# Editing a minibinder against a DUF4065 domain-containing protein

Our target is a DUF4065 domain-containing protein from Chloroflexota.

Target sequence: MENKEVLLLVVASADDEGLTPLQLQKSLFLVGECSLPELPSDFYTFVPYNYGPFNPVIYGDAESLAEEGLLEYINVPGQKWSKYAATTAGLARAGEITDSISNECSKYIKDVVDWVLSLTFSELLRAIYTKYPKFRSNSVFQG

Starting binder: MSFSEILKILKQDIEIAKKDFEYALKTGDAQAFRTVIGQLYDMELVFSDFKNADWTEKERKEFDKLEKRQSKLLDKVREEYKKLKQ

The two are predicted to dock like this:
């Protein structure tokens, strides 16, 4: 898989709920922390930032997928950020990607996204900081 | 962590975002803009998470002031990013 294919598969795994920008970043981080053989050798590199592991290339790749008609933005009332969701074409492409990888890989990616979606913002950051303390740089969240 | 420490961190984060925005403007680097936008989106979640905490009236006023500063900065960064992408 290429980076944008993993990104699309991660977003598609959120179904209709979609992913916030932070949930997208942290899901891709967690996927990259497992030794999945289907991941590209040049998978996203994360650095410690104000709110955990972060890579701005992810947002550029998400914009590219939206321009291709594979992702769309969902407005969230009262917030300036939007969620990312797969379009009908994006879901079809994600199905093709899923068919090209092992069931173990696709299941793990789905399990990561489901776990991320089950947590509040604060719970997710605390869980990441507990397991990956090197990414705690300057945080209002204590362990 | 005390309320004063939380407010100090948020204020520092806003100042970092301002400096990063100046860099993005100087360079015209789309990835630098995406970094600043990401910082400000994460701060919006922090402000949302703490909005109903049991703060004093004085602490609430300072919190709201910082939230408005973050919100205005985010608007300006997004506006300039749109110009870059045209």
């Amino acid at each position: 898989m290429e980076n944008k294919e993993v990104l699309l598969l991660v977003v598609a795994s959120a179904d209709d709920e979609g992913l916030t920008p932070l949930q997208l970043q942290k899901s891709l981080f967690l996927v990259g922390e497992c030794s999945l053989p289907e991941l590209p050798s040049d998978f996203y590199t994360f650095v410690p930032y104000n709110y955990g592991p972060f890579n701005p290339v992810i947002y550029g790749d998400a914009e590219s997928l939206a321009e291709e008609g594979l992702l769309e933005y969902i407005n969230v009332p009262g917030q300036k950020w939007s969620k990312y969701a797969a379009t009908t074409a994006g879901l079809a492409r994600a199905g093709e990607i899923t068919d090209s990888i092992s069931n173990e890989c696709s299941k793990y990616i789905k399990d990561v996204v489901d776990w991320v979606l089950s947590l509040t913002f604060s719970e997710l950051l605390r869980a990441i900081y507990t397991k990956y303390p090197k990414f705690r740089s300057n945080s209002v969240f204590q362990g | 962590m005390s309320f004063s420490e939380i407010l100090k961190i948020l204020k520092q984060d806003i100042e970092i975002a301002k400096k990063d925005f100046e860099y993005a403007l100087k360079t015209g680097d789309a990835q630098a803009f995406r970094t600043v936008i990401g910082q400000l989106y994460d701060m919006e979640l922090v402000f949302s998470d703490f909005k109903n905490a049991d703060w004093t009236e004085k602490e609430r006023k300072e919190f709201d002031k910082l939230e408005k500063r973050q919100s205005k900065l985010l608007d300006k960064v997004r506006e300039e990013y749109k110009k870059l992408k045209q």

The structures here are all computed, so take every effect on binding as a prediction, not a measurement.

## Thr35 to Trp and Leu74 to Tyr

Introducing Thr35 to Trp and Leu74 to Tyr sharply decreases predicted affinity relative to the parent sequence, our best design so far. Thr35, on binder helix 2, rests against the target's Tyr49 and Phe54, while Leu74, on helix 3, meets its Lys80. The variant cannot be placed reliably. Either ring might crowd the interface, and we keep neither.

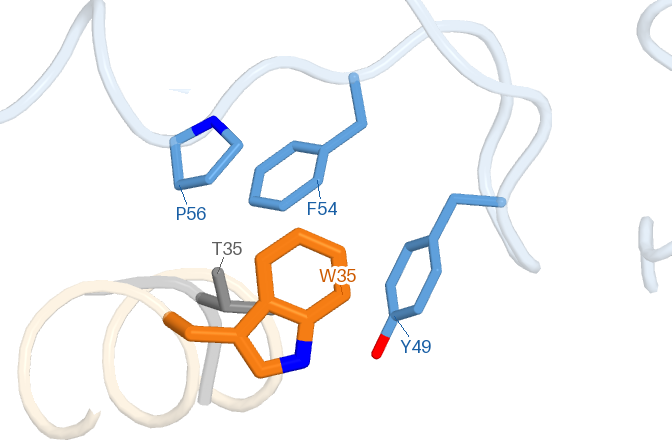
Thr35 to Trp beside target Tyr49, Phe54 and Pro56, with the old side chain gray, the new one orange and target residues blue. In every panel, a dashed line is a polar contact in that particular model; the discussion ignores those that don't recur across predictions.

## Arg34 to Tyr

The predicted effect of Arg34 to Tyr is much weaker binding. On helix 2, the arginine lies along the target's Tyr59 and Gly60 and forms a salt bridge with its Glu63. With tyrosine, no dependable binding arrangement emerges, plausibly because a neutral ring cannot replace that charge pairing. Arg34 stays.

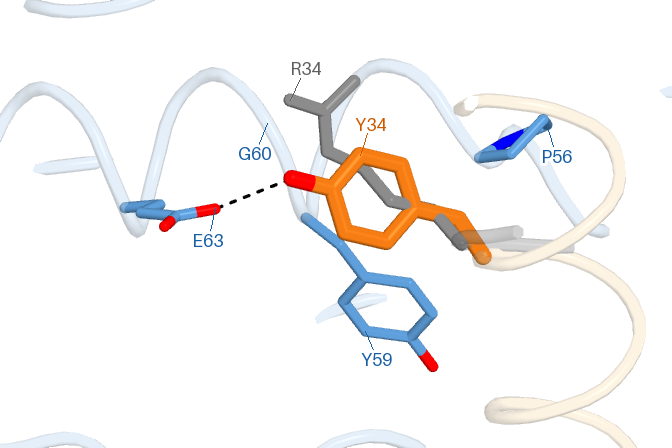
Arg34 to Tyr, with target Pro56, Tyr59, Gly60 and Glu63.

## Leu45 to Phe

With Leu45 to Phe, predicted binding holds steady. This helix 2 leucine sits against the target's hydrophobic Leu22, Trp81 and Phe121. Phenylalanine keeps those neighbors and reaches target Thr20. Elsewhere, binder Phe50 gains target Phe141, but binder Asp20 loses its hydrogen bond to target Tyr49. Perhaps these changes cancel; the parent sequence stands.

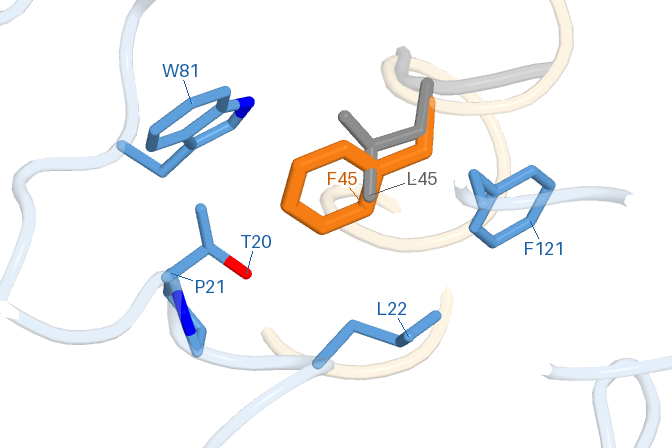
Leu45 to Phe, with target Thr20, Pro21, Leu22, Trp81 and Phe121.

## Leu10 to Gly

The Leu10 to Gly variant is predicted to bind worse. Leu10, on helix 1, only grazes the target's Tyr51, yet without it the binder's placement becomes uncertain. So slight a contact hardly explains this. Glycine may instead loosen the helix or its packing within the binder, and we keep leucine.

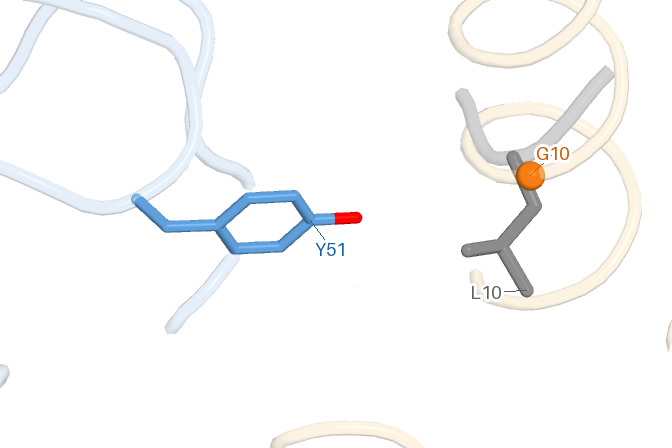
Leu10 to Gly, near target Tyr51.

## Asp20 to Tyr and Asp75 to Gly

With Asp20 to Tyr and Asp75 to Gly installed, we expect a far inferior binder. Asp20, on helix 1, hydrogen-bonds to the target's Tyr49, and Asp75, on helix 3, forms a salt bridge with its Lys80. Both carboxylates disappear, and the modeled complex is unreliable. We cannot apportion the blame, and both edits are dropped.

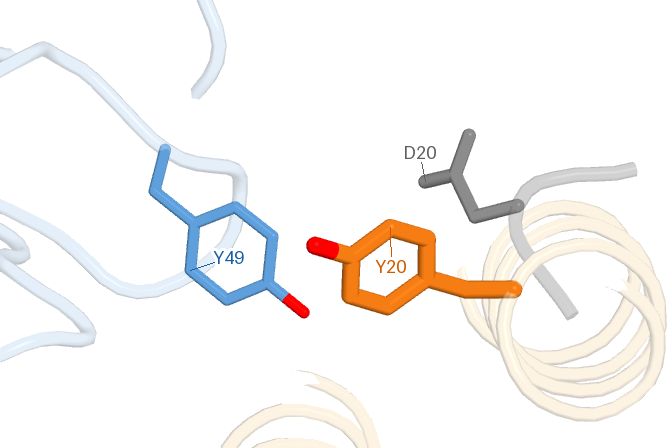
Asp20 to Tyr, near target Tyr49.

## Tyr41 to Glu and Glu44 to Pro

Next come Tyr41 to Glu and Glu44 to Pro, a large predicted regression. Both sit on helix 2. Tyr41 covers the target's Pro21 and Trp81; Glu44 lies against its Gln79 and Lys80, hydrogen-bonding to the lysine's backbone. The variant finds no convincing fit. A charge against nonpolar rings or a proline inside a helix could each be responsible, so neither goes forward.

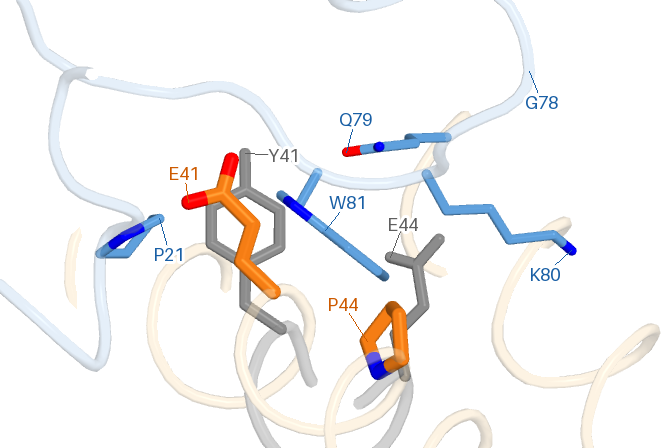
Glu44 to Pro and Tyr41 to Glu, with target Pro21, Gly78, Gln79, Lys80 and Trp81.

## Leu45 to Met

Introducing Leu45 to Met increases predicted affinity. Methionine touches the same target residues as leucine, Leu22, Trp81 and Phe121, while the binder's Val46 and Phe50 now reach target Phe141. A flexible, unbranched chain may let helix 2 settle more snugly into this hydrophobic patch. This variant becomes the parent sequence.

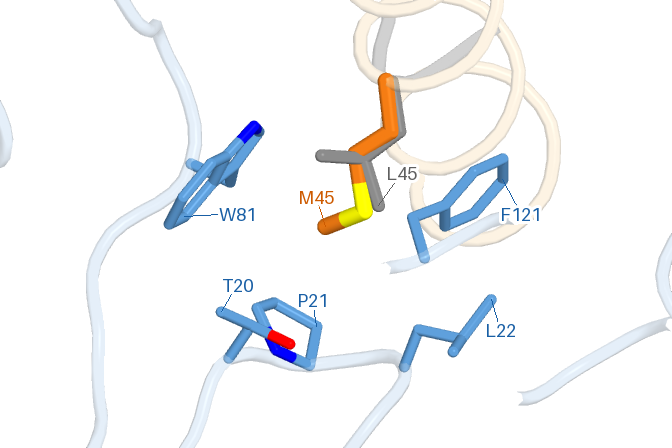
Leu45 to Met, with target Thr20, Pro21, Leu22, Trp81 and Phe121.

## Glu44 to Arg and Tyr81 to Arg

The expected effect of Glu44 to Arg with Tyr81 to Arg is far weaker binding. Binder Glu44 nestles against the target's Gln79, Lys80 and Trp81, and binder Tyr81, on helix 3, hydrogen-bonds to target Glu63. We get no trustworthy complex with the arginines. A positive charge beside target Lys80 is a possible cause, though this pair cannot establish it. We discard both.

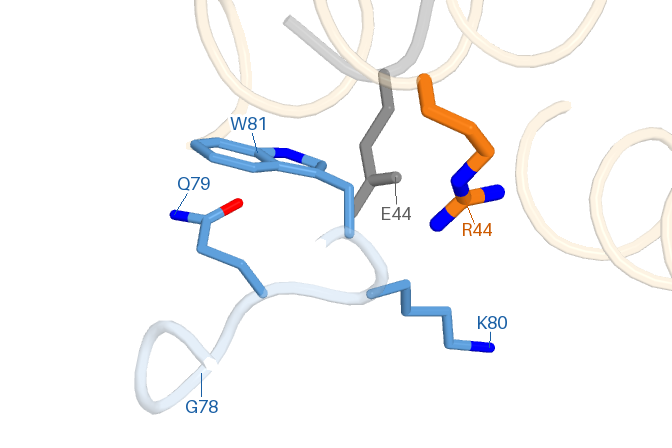
Glu44 to Arg, with target Gly78, Gln79, Lys80 and Trp81.

## Asp13 to His

With Asp13 to His, predicted binding improves. On helix 1, the aspartate hydrogen-bonds to the target's Asn50 and Tyr51. Histidine lies against both, keeps the bond to Tyr51 and adds one to the backbone of target Asn138. Its polar ring seems well suited to bridging these loops. Meanwhile, binder Tyr41 gains target Lys80, and binder Phe50 loses target Phe141. We carry His13 forward.

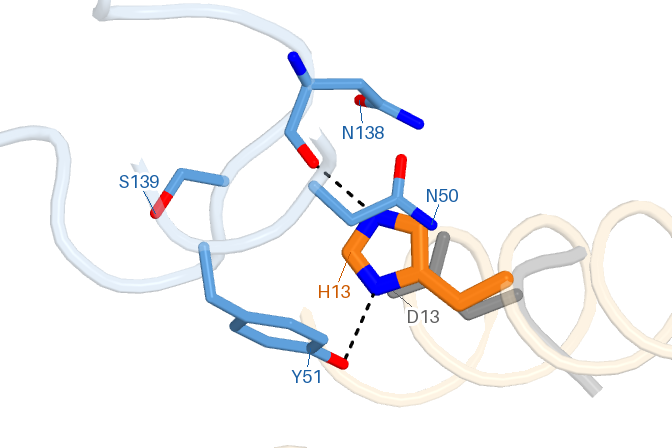
Asp13 to His, with target Asn50, Tyr51, Asn138 and Ser139.

## Met45 to Phe

The Met45 to Phe variant is predicted to bind much worse. Phenylalanine keeps the target's Trp81 and Phe121 but trades its Pro21 and Leu22 for Thr20. Binder Ser48 loses a hydrogen bond to target Gln79, though binder Phe50 regains target Phe141. Remember that phenylalanine matched leucine in an earlier parent sequence. The ring probably just fits less well than methionine, which stays.

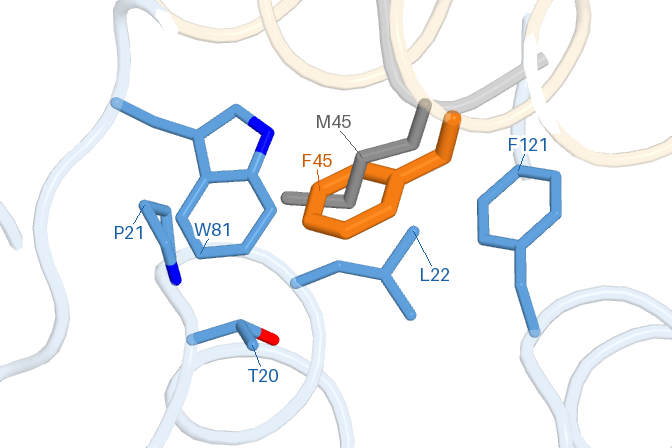
Met45 to Phe, with target Thr20, Pro21, Leu22, Trp81 and Phe121.

## Met43 to Ile and Val46 to Ala

With Met43 to Ile and Val46 to Ala installed on helix 2, we expect a superior binder. Isoleucine meets the target's Tyr51, just as methionine does. Alanine gives up valine's contact with target Val140 but retains Tyr51, Phe121 and Phe141. Binder Phe50 recovers target Phe141, while binder Thr35 loses target Tyr49. The contacts offer no clear explanation, and we cannot credit either edit alone. Both join the parent sequence.

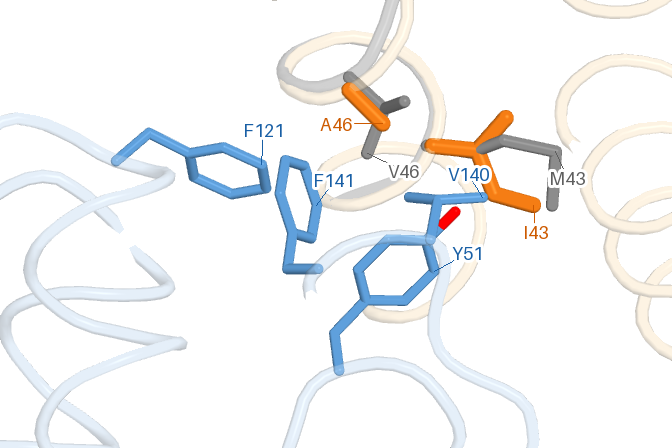
Val46 to Ala and Met43 to Ile, with target Tyr51, Phe121, Val140 and Phe141.

## Tyr81 to Arg

Now Tyr81 to Arg by itself: essentially no predicted change. A salt bridge to the target's Glu63 replaces the tyrosine's hydrogen bond and packing, and binder Gln31 loses target Pro56. Either partner apparently suits that glutamate. This points to Glu44 to Arg as the problem in the earlier pair, although the parent sequence has since changed. We retain tyrosine.

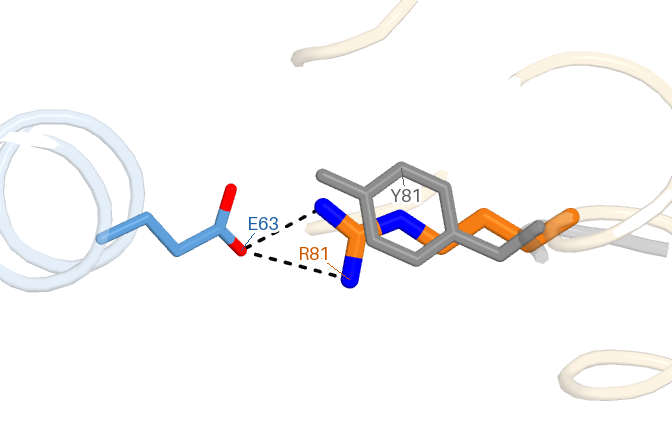
Tyr81 to Arg, beside target Glu63.

## Ile9 to Val

Introducing Ile9 to Val leaves predicted affinity about the same. From helix 1, isoleucine spans the target's Asn138, Ser139 and Val140. The shorter valine reaches only Val140, which binder Leu10 no longer touches. Those lost contacts seem to contribute little, but with no gain, Ile9 remains.

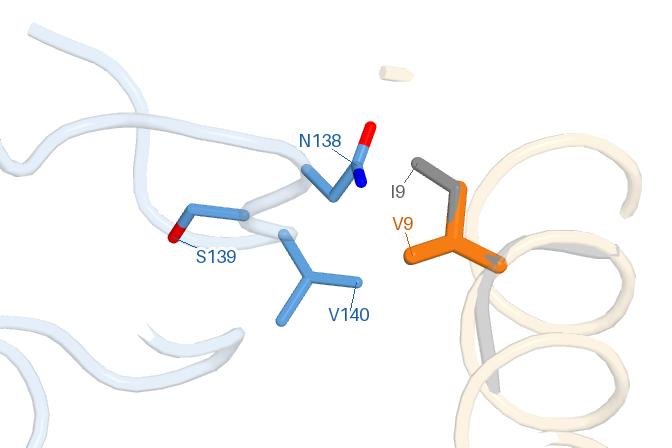
Ile9 to Val, with target Asn138, Ser139 and Val140.

## Ile6 to Leu and Ser48 to Thr

The predicted effect of Ile6 to Leu with Ser48 to Thr is neither stronger nor weaker binding. On helix 1, Leu6 firms up a glancing contact with the target's Val140. On helix 2, Thr48 hydrogen-bonds to target Gln79, which serine only brushes in this parent sequence. Added contacts need not pay off, and we adopt neither edit.

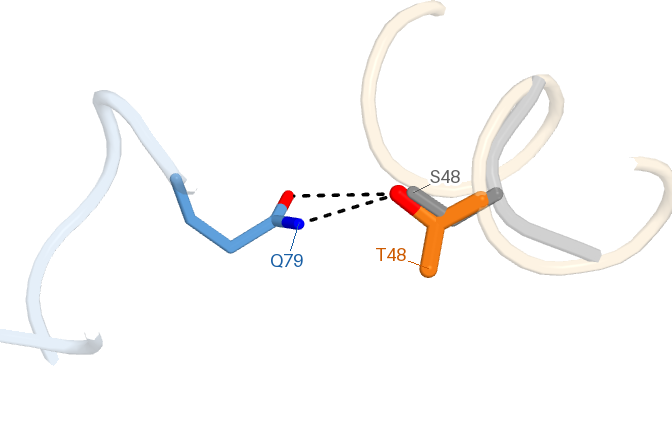
Ser48 to Thr, beside target Gln79.

## Arg78 to Asp

With Arg78 to Asp, predicted binding holds roughly level. The helix 3 arginine hydrogen-bonds to the backbone of target Lys80, whereas aspartate makes no lasting contact. Binder Tyr41 and Ser71 also lose interactions with that lysine, while binder Thr35 gains target Pro56. The arginine's bond looks dispensable, but the parent sequence stands.

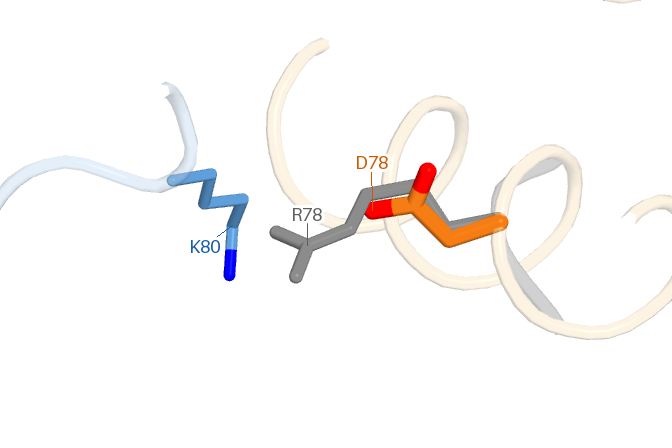
Arg78 to Asp, near target Lys80.

## Tyr41 to Trp

The Tyr41 to Trp variant is predicted to bind better. Tryptophan keeps the target's Pro21 and Trp81 and exchanges its Lys80 for Tyr59, while binder Thr35 picks up target Pro56. The broader ring probably covers this proline and its aromatic neighbors more fully. Trp41 enters the parent sequence.

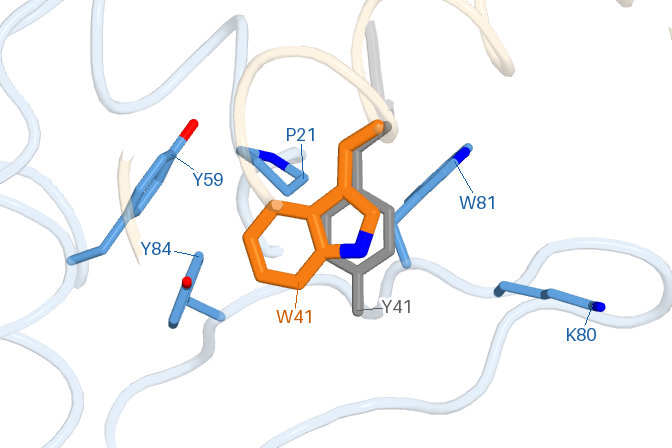
Tyr41 to Trp, with target Pro21, Tyr59, Lys80, Trp81 and Tyr84.

## Leu10 to Ala and Ser48 to Ala

With Leu10 to Ala and Ser48 to Ala installed, we expect an inferior binder. In this parent sequence, Leu10 contacts the target's Val140 and Ser48 hydrogen-bonds to its Gln79; the alanines lose both interactions. Binder Ile9 also leaves target Asn138 and Ser139, and binder Gln12 loses its bond to Asn138. As with glycine, shrinking Leu10 may unsettle helix 1, though the serine edit could contribute. Neither is kept.

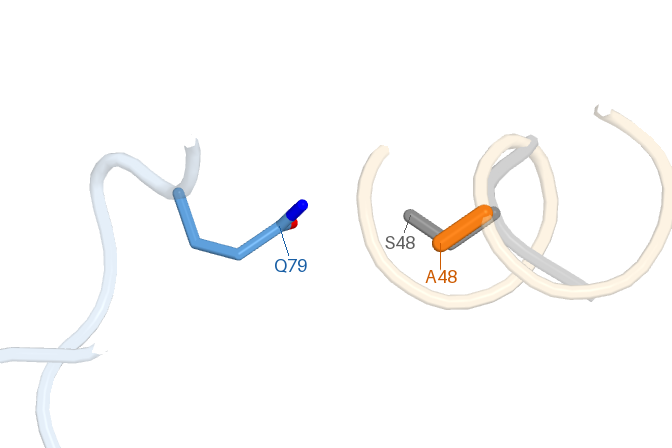
Ser48 to Ala, beside target Gln79.

## Gly38 to Phe

Then we have Gly38 to Phe, a steep predicted regression. This helix 2 glycine skims the target's Phe54 and Tyr59, and phenylalanine presses against its Pro21 and Tyr59. Binder Gln31 gains a bond to the backbone of target Pro56 but stops packing against Pro56 and Val57, and binder Arg34 loses target Tyr59. Despite new contacts from binder Trp41 and Met45, the ring seems to wedge the helix out of position. Glycine stays.

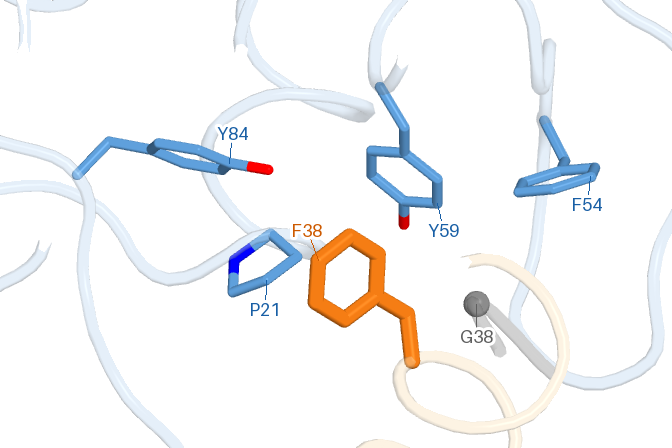
Gly38 to Phe, with target Pro21, Phe54, Tyr59 and Tyr84.

## The resulting design

Our best design carries Asp13 to His, Tyr41 to Trp, Met43 to Ile, Leu45 to Met and Val46 to Ala. It is predicted to bind far better than the starting binder, with a confidently modeled interface.

Final binder: MSFSEILKILKQHIEIAKKDFEYALKTGDAQAFRTVIGQLWDIEMAFSDFKNADWTEKERKEFDKLEKRQSKLLDKVREEYKKLKQ

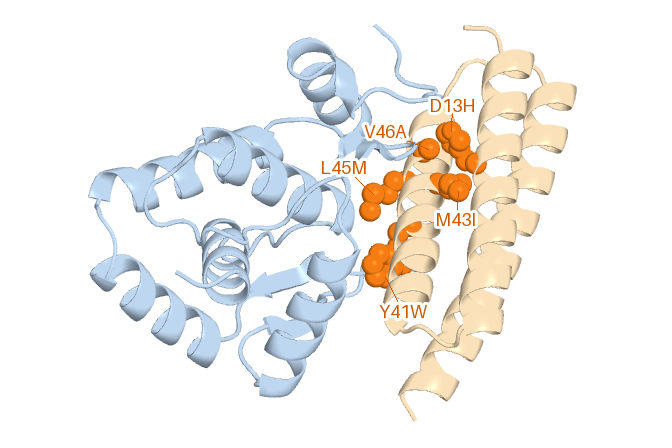
The whole final complex, with the target pale blue, the binder pale orange and side chains that differ from the start as orange spheres.

## What this target wants

The predictions favor a hydrophobic center on binder helix 2: a broad aromatic at 41 against the target's Pro21, Tyr59 and Trp81, and a flexible methionine at 45 against its Leu22, Trp81 and Phe121. Ile43 and Ala46, beside target Tyr51, are favored as a pair. On helix 1, the preference is for histidine at 13, linking the target's loops, and for retaining leucine at 10.

Around that center, the predictions favor keeping binder Arg34 opposite target Glu63 and, on less direct evidence, binder Glu44 by target Lys80. Binder positions 9, 78 and 81 tolerate the substitutions tried.

They argue against bulk at binder position 38, phenylalanine in place of Met45 and glycine at 10. Large rings at 35 and 74, and replacing Asp20 and Asp75, also look risky, although we see those edits only in pairs.